Sequence edits in a minibinder against a Streptomyces PknH-like protein

The target is a PknH-like extracellular domain-containing protein from Streptomyces. Its site spans several strands, the surrounding loops and part of a helix.

Target sequence: MAAILSGLLLGGCSAKATSSTGHPGPDAQPTSAKPAAAPAGSGMPALTTAQLIQRLLPPDELGVGYKTFGTEQTGADQPPGFRTLKPGSVACTDAMASFAMNPRVGRLSAKQFATRTLGNPTTGAGLNEWVGSFSSPAQAEQAVNNLLRDAAACPTGTITSPTPAATFTLTRLPAPRYGDQSAELLSGGDGNTVADPVFIVRYGANLMALTIDTRHNRDALVSAAAKAANKRFIS

Starting binder, 81 residues: MKYDLEILLNKPKVLEEKDRFLSEIQSTDDVDVAMEVREEFKEFVEEVEENASGDFDNMIYFMKGQVKQAFLSLYLAKLFQ

Modelled complex:
């Protein structure tokens, strides 16, 4: 396709001529080119599992009282999910499969991944971070785009097993802009009045995702955790 | 009652017990095993709720969230294989 990415110029030398009235000229304004600076972490090559583990957010970088809980999980070469239930549409099934930020079940089939659970038992805040790498930036971008498209097609869904059945919702929220691509989803569940934010950032061929469950100050925690996790990932 | 009050009224010991449940769920890829562990965890939490004061509420919320997420991660992975 005629994706005109050749317009990325670092040295806008004398090419900043004013004769570009309505023309593409030498300036770097075209919609196909980013403004002056790409966000940190843009275009990052696929990371190994060891590198992904190093990019997971340490609890002391999130705040006082946070600790790691459970066992870190790592893996590779995750198979595509297989659908055995018939909730709403196929898009709704794919959105549910990606709900827990588990690339094993959906279009987030990462080649390598690592996870860490953080929490603060004093405040009741919990956070899972998932980081993964894909074979290419295009595959990582497609994983995010597919998740977002499926979530938009499936604002509600039902998980009918295990019994009893559970209903969930997915709503896209405005997100801070980090890396090459970022998005925020709000998931809610049946019998649970607290919605769980899911925040996702792509750094080239890599993804970082946060799932946050807290009793208090949800928006503030999402913002702080996203900022800290982004800073850690790009360091 | 399956647990001694010395455990149920001690936040560090309650968290240690929760970590045992969490580790069992995270270390299996058998949904039936994980489901049994989650049910045992729910019973444990019920005993904590019945005997502990309200200053355990934040910790209980956190523990329930952790175990829920670990179970759902496995369950959804297997459901769509």
């Amino acid at each position: 396709m005629a994706a005109i990415l050749s317009g990325l110029l670092l040295g806008g030398c004398s090419a900043k001529a004013t004769s570009s009235t309505g023309h593409p000229g030498p300036d770097a304004q075209p919609t196909s080119a980013k403004p002056a600076a790409a966000p940190a972490g843009s275009g990052m090559p696929a990371l190994t599992t060891a590198q992904l583990i190093q990019r997971l957010l340490p609890p002391d970088e999130l705040g006082v009282g946070y600790k790691t809980f459970g066992t870190e999980q790592t893996g590779a070469d995750q198979p595509p999910g297989f659908r055995t239930l018939k909730p709403g549409s196929v898009a709704c099934t794919d959105a549910m499969a990606s709900f827990a930020m588990n690339p094993r079940v959906g279009r987030l089939s990462a080649k390598q991944f690592a996870t860490r659970t953080l929490g603060n038992p004093t405040t009741g805040a919990g956070l899972n971070e998932w980081v993964g790498s894909f074979s290419s930036p295009a595959q990582a971008e497609q994983a995010v785009n597919n998740l977002l498209r499926d979530a938009a097609a499936c604002p509600t869904g039902t998980i009918t097993s295990p019994t009893p059945a559970a209903t969930f919702t997915l709503t896209r929220l405005p997100a801070p802009r980090y890396g090459d691509q970022s998005a925020e989803l709000l998931s809610g569940g049946d019998g649970n009045t607290v919605a769980d934010p899911v925040f996702i950032v792509r750094y080239g061929a890599n993804l970082m995702a946060l799932t946050i469950d807290t009793r208090h100050n949800r928006d503030a925690l999402v913002s702080a955790a996203a900022k800290a996790a982004n800073k850690r990932f790009i360091s | 009652m399956k647990y001694d009050l010395e455990i149920l009224l001690n936040k560090p010991k309650v968290l240690e017990e929760k970590d045992r449940f969490l580790s069992e769920i995270q270390s299996t890829d058998d949904v039936d095993v994980a489901m049994e562990v989650r049910e045992e965890f729910k019973e444990f939490v019920e005993e904590v709720e019945e005997n502990a004061s309200g200053d355990f509420d934040n910790m209980i919320y956190f523990m329930k969230g952790q175990v829920k997420q670990a179970f759902l991660s496995l369950y959804l992975a297997k459901l769509f294989q």

All structures and effects of edits described here are computed, not measured. Each variant is made from, and compared with, the best design so far, called the baseline. Edited positions always belong to the binder, which initially meets the target through helices 2 and 4.

Q66W/Q69N/Y75F/L79F alters helix 4. Q66 rests on target F69 and T117, Q69 grazes target D196, Y75 hydrogen-bonds to target S161, and L79 has no steady partner. Predicted affinity is severely compromised. The variant cannot be placed reliably, so contacts do not explain the loss, although tryptophan may be too bulky at 66.

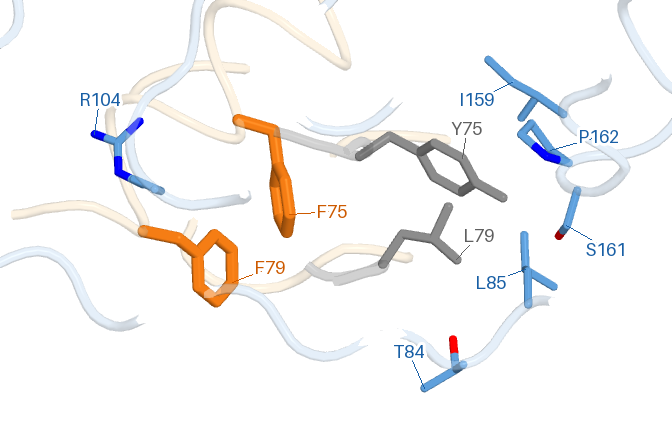
L79F and Y75F laid onto the baseline pose near target L85, S161 and P162, with old side chains gray, new ones orange and target residues blue. Throughout, dashed lines are the polar contacts of just the one model drawn; the text goes by what most predictions agree on, which may be fewer bonds.

In Q26M/D57E/N58D/S73N, D57 lies at the edge of target R215, while the others make hydrogen bonds: Q26 to target T71, N58 to target T122, R215 and H216, and S73 to target N102. Predicted binding suffers. Both new acids pair with target R215, but the bonds to T71 and T122 disappear, along with one to N102. The salt bridges apparently do not repay those losses.

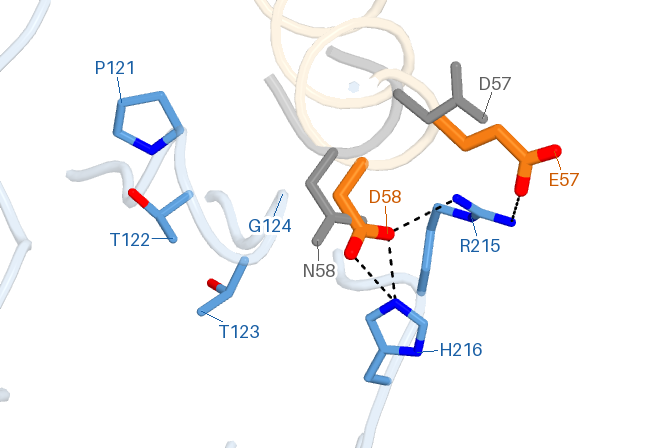
N58D and D57E beside target T122, R215 and H216.

D19N/L22K/Y61M replaces two residues near target G70 and a tyrosine that hydrogen-bonds to target D213 and lies along T214 and R215. For modelled binding, the set is highly detrimental. No dependable pose emerges; removal of the tyrosine and a new charge at 22 are both plausible causes.

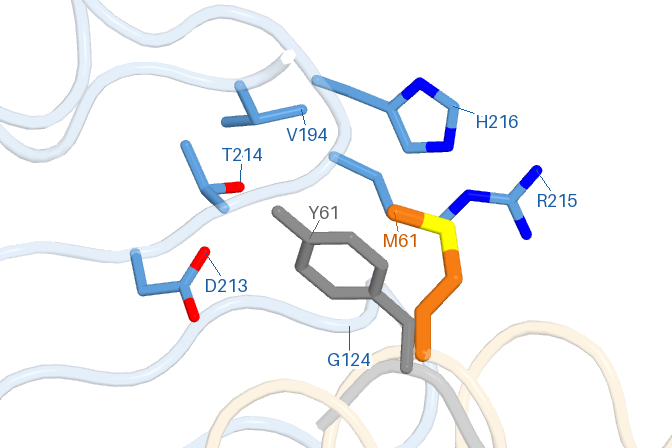
Y61M laid onto the baseline pose near target D213, T214 and R215.

N58E/K68N/Y75H/L79M changes the hydrogen-bonding N58 and Y75, the free L79, and K68, which forms salt bridges with target D196 and D213. Expected affinity falls sharply. The binder's placement becomes uncertain, but losing a positive charge and adding a negative one may suit this acidic patch poorly.

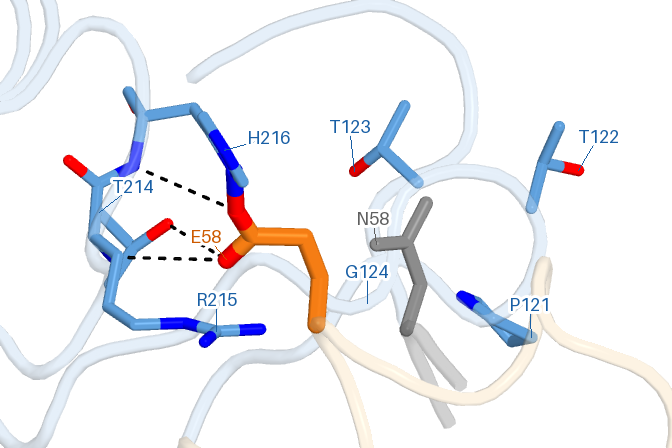
N58E with target T122, T123, R215 and H216.

Q69R/S73N/Y75Q/F80L revisits three polar positions and replaces F80, which sits among target F82, R83, T93, A97 and V105. Predicted binding improves, and this becomes the baseline. R69 forms a salt bridge with target D213, N73 stays on target N102, Q75 meets target I159 and S161, and L80 retains target F82 and V105. Binder I25 and D29 also engage target R104. Arginine's reach toward the acidic patch probably helps, though no edit is isolated.

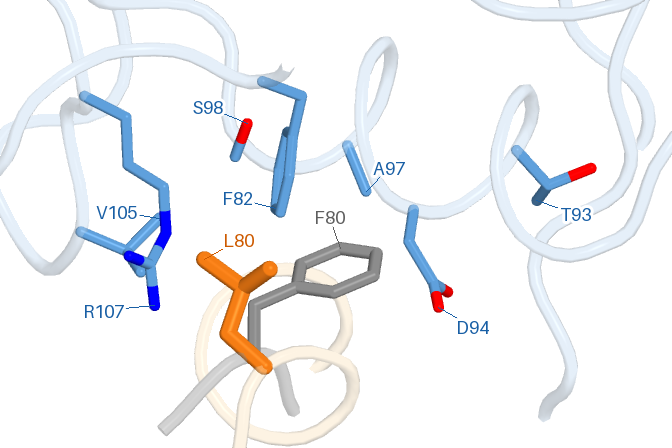
F80L among target F82, D94, V105 and R107.

In L72F/L79A, both leucines adjoin target I159, L72 only lightly. The pair is beneficial for computed binding and is carried forward. F72 nestles among target M96, I159, T193 and V194, while A79 makes only glancing contacts. The ring probably fills a largely nonpolar pocket that leucine left open, although the smaller residue at 79 may contribute.

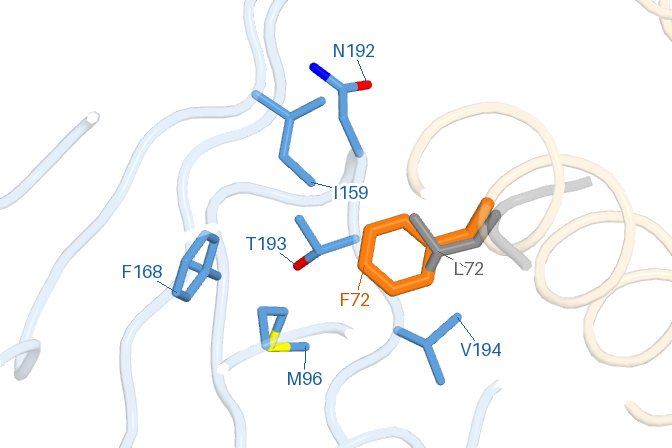
L72F with target M96, I159, T193 and V194.

V31S/L76M changes a valine against target P162 and a leucine against target M96, A97 and I159. Predicted affinity is greatly compromised. There is no trustworthy pose to interpret, but either edit could disturb a close hydrophobic fit.

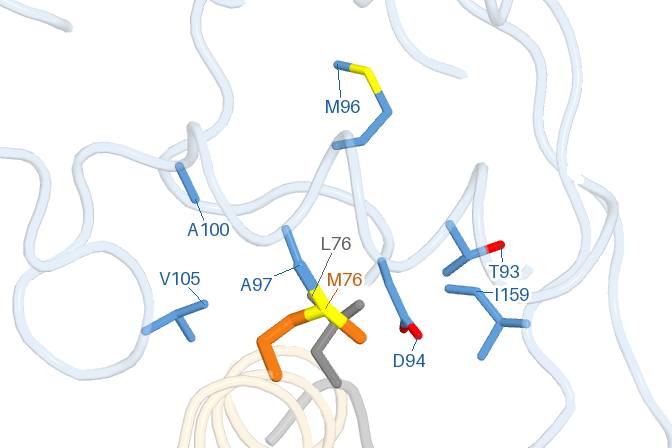
L76M near target M96, A97 and I159.

R38L/K68R/F72Y involves R38, which brushes target P164, K68, now bonded to the backbone of target G191 and T193, and the pocket residue F72. Modelled binding suffers badly. The binder shifts, R68 pairs with target D213, and Y72 keeps only target I159. The pocket may accommodate a hydroxyl poorly, though the other edits could also drive the shift.

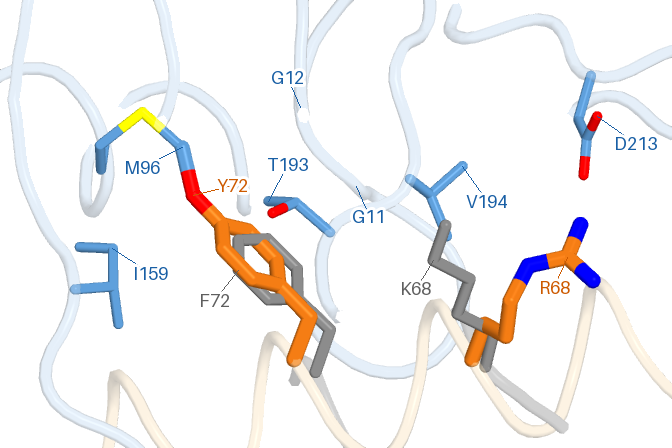
F72Y and K68R with target M96, I159, V194 and D213.

D29Q/F72Y combines the same pocket edit with replacement of D29, the salt-bridge partner of target R104. As far as predicted binding goes, the pair is detrimental. Q29 scarcely reaches that arginine, and Y72 holds only target T193. Tyrosine again seems a poor fit, but its cost is not separated from that of the lost bridge.

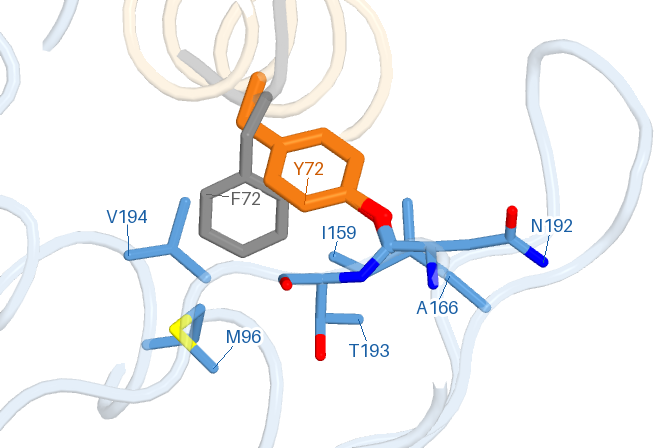
F72Y near target M96, I159, T193 and V194.

M59V/F72M/N73Q/L80D alters the pocket residue, M59 on target P121, N73 on target N102, and L80 on target T93, D94 and V105. Computed affinity drops steeply. V59 lacks the backbone hydrogen bond that M59 made, M72 trades its pocket partners for target F168, and D80 almost loses contact. An acid is probably unwelcome between target D94 and the nonpolar V105.

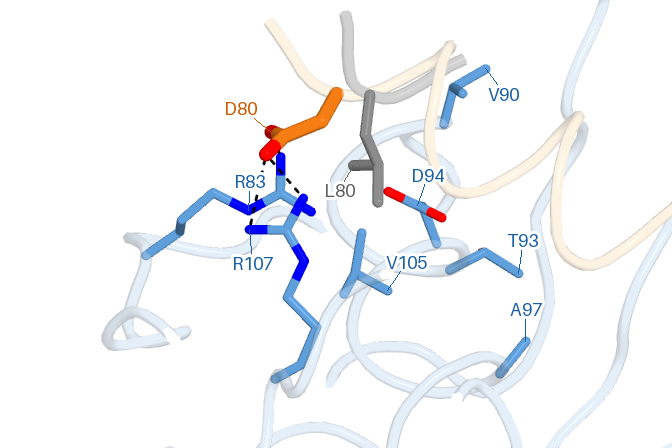
L80D near target R83, T93, D94 and V105.

In K11P/K18F/N51Y, only K18 approaches the target, skimming its F69. Predicted binding improves, and all three edits enter the baseline. F18 lies against target F69, joined by binder L15 and L22, and binder D19 bonds to the backbone of target G70. Some contacts around target P162 lapse. P11 and Y51 have no steady partners, so the new hydrophobic cluster is the likeliest explanation, though it is not tested alone.

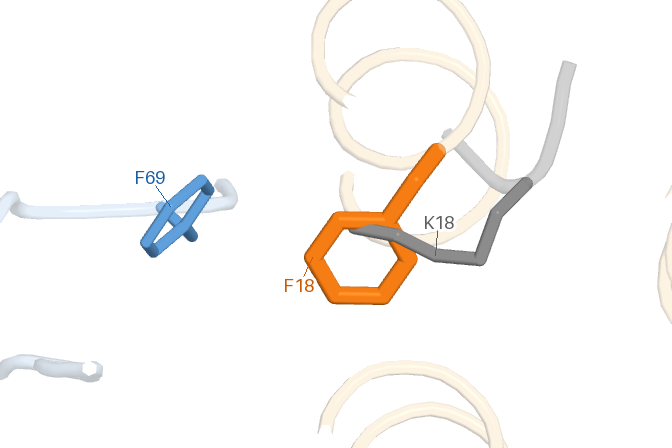
K18F beside target F69.

E16K/D29S changes E16, which has no stable target contact, and D29, still paired with target R104. The combination is essentially neutral for expected binding and is not retained. The salt bridge disappears, as does the contact of binder F72 with target M96. The bridge thus seems dispensable, which points to F72Y as the likelier liability in D29Q/F72Y.

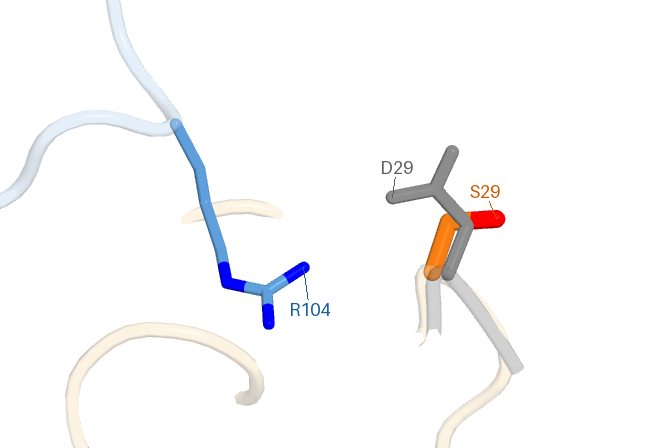
D29S beside target R104.

N58Y/Y61G/F72W/L74I replaces two hydrogen-bonding residues flanking target R215, the pocket phenylalanine, and a leucine on target R104. Predicted affinity is compromised. Y58 still touches target T122 and T123 but makes no hydrogen bonds, G61 loses contact, and W72 moves to target P162. I74 keeps its partner. Lost polar contacts and an oversized ring may both contribute.

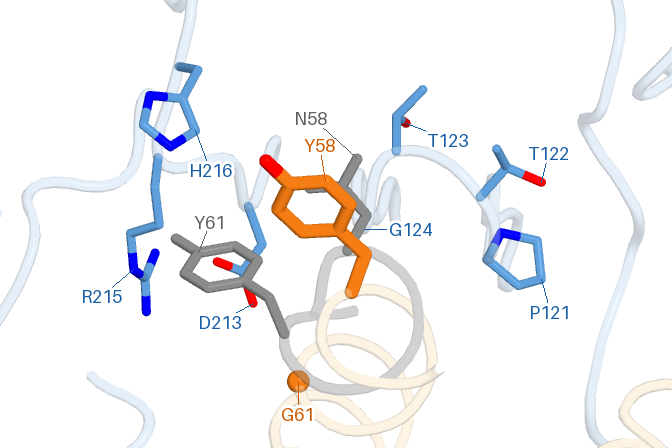
N58Y and Y61G with target T122, T123, D213 and R215.

F18Y/N58M/K68T/A77L edits residues contacting target F69, T122, G191 and R104, respectively. Computed binding suffers greatly. In a shifted pose, Y18 stays on target F69, M58 and T68 lack their predecessors' hydrogen bonds, and L77 meets target N102 and V105. Missing polar anchors or extra bulk at 77 could displace helix 4.

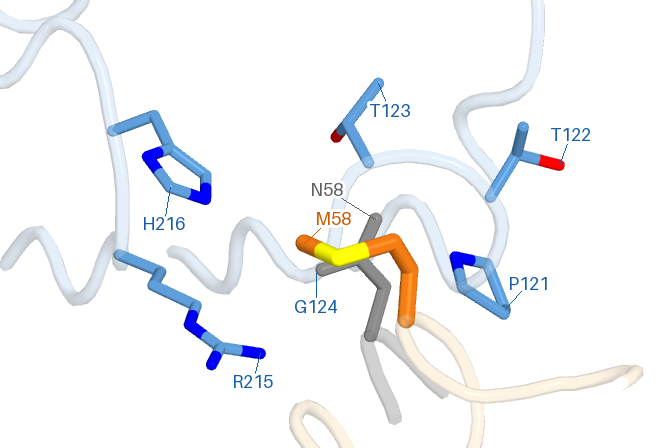
N58M among target T122, T123, R215 and H216.

L22H/K68L replaces a leucine against target F69 and G70 and the lysine bonded to target G191. For modelled binding, the pair is detrimental. H22 moves to target T117, L68 only grazes target T193, and binder S23 loses its contacts with target G70 and T71. A thinner hydrophobic cluster and the missing lysine bond are both likely costs.

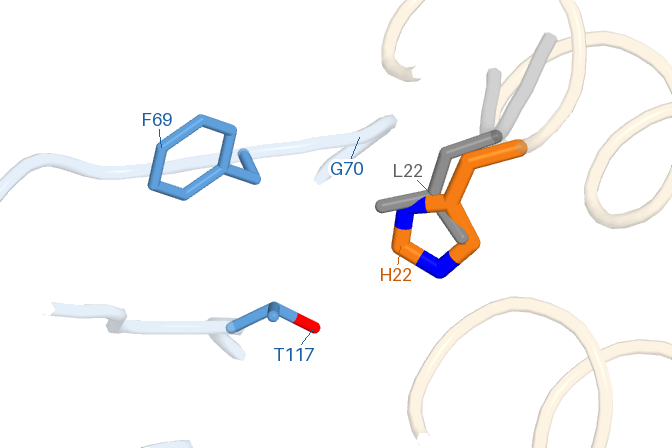
L22H near target F69, G70 and T117.

The best design overall carries K11P/K18F/N51Y/Q69R/L72F/S73N/Y75Q/L79A/F80L. It is predicted to bind far better than the start, with a confidently modelled interface.

Final sequence: MKYDLEILLNPPKVLEEFDRFLSEIQSTDDVDVAMEVREEFKEFVEEVEEYASGDFDNMIYFMKGQVKRAFFNLQLAKALQ

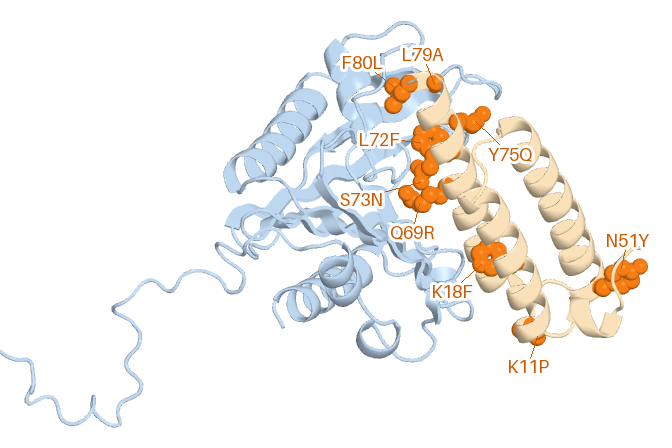
The final complex, with the target pale blue, the binder pale orange and side chains that differ from the start as orange spheres.

The predictions favor a helix 4 that combines fitted hydrophobic residues with polar anchors. Phenylalanine suits position 72, among target M96, I159, T193 and V194, with leucines at 76 and 80 along the target helix. On the polar side, binder N58 bonds to target T122, R215 and H216, binder Y61 to target D213, and binder K68 to target G191, while binder R69 ends up paired with target D196. Target F69 is best covered by nonpolar side chains: binder L15, F18 and L22 from helix 2, with the unedited F62.

The predictions disfavor variants that put tyrosine, methionine or tryptophan at 72, an acid at 80 or a polar residue at 22, and those that replace N58, Y61, K68 or the V31 and L76 pair. The salt bridge from binder D29 appears optional. Because every variant combines edits, these preferences for individual positions remain inferences.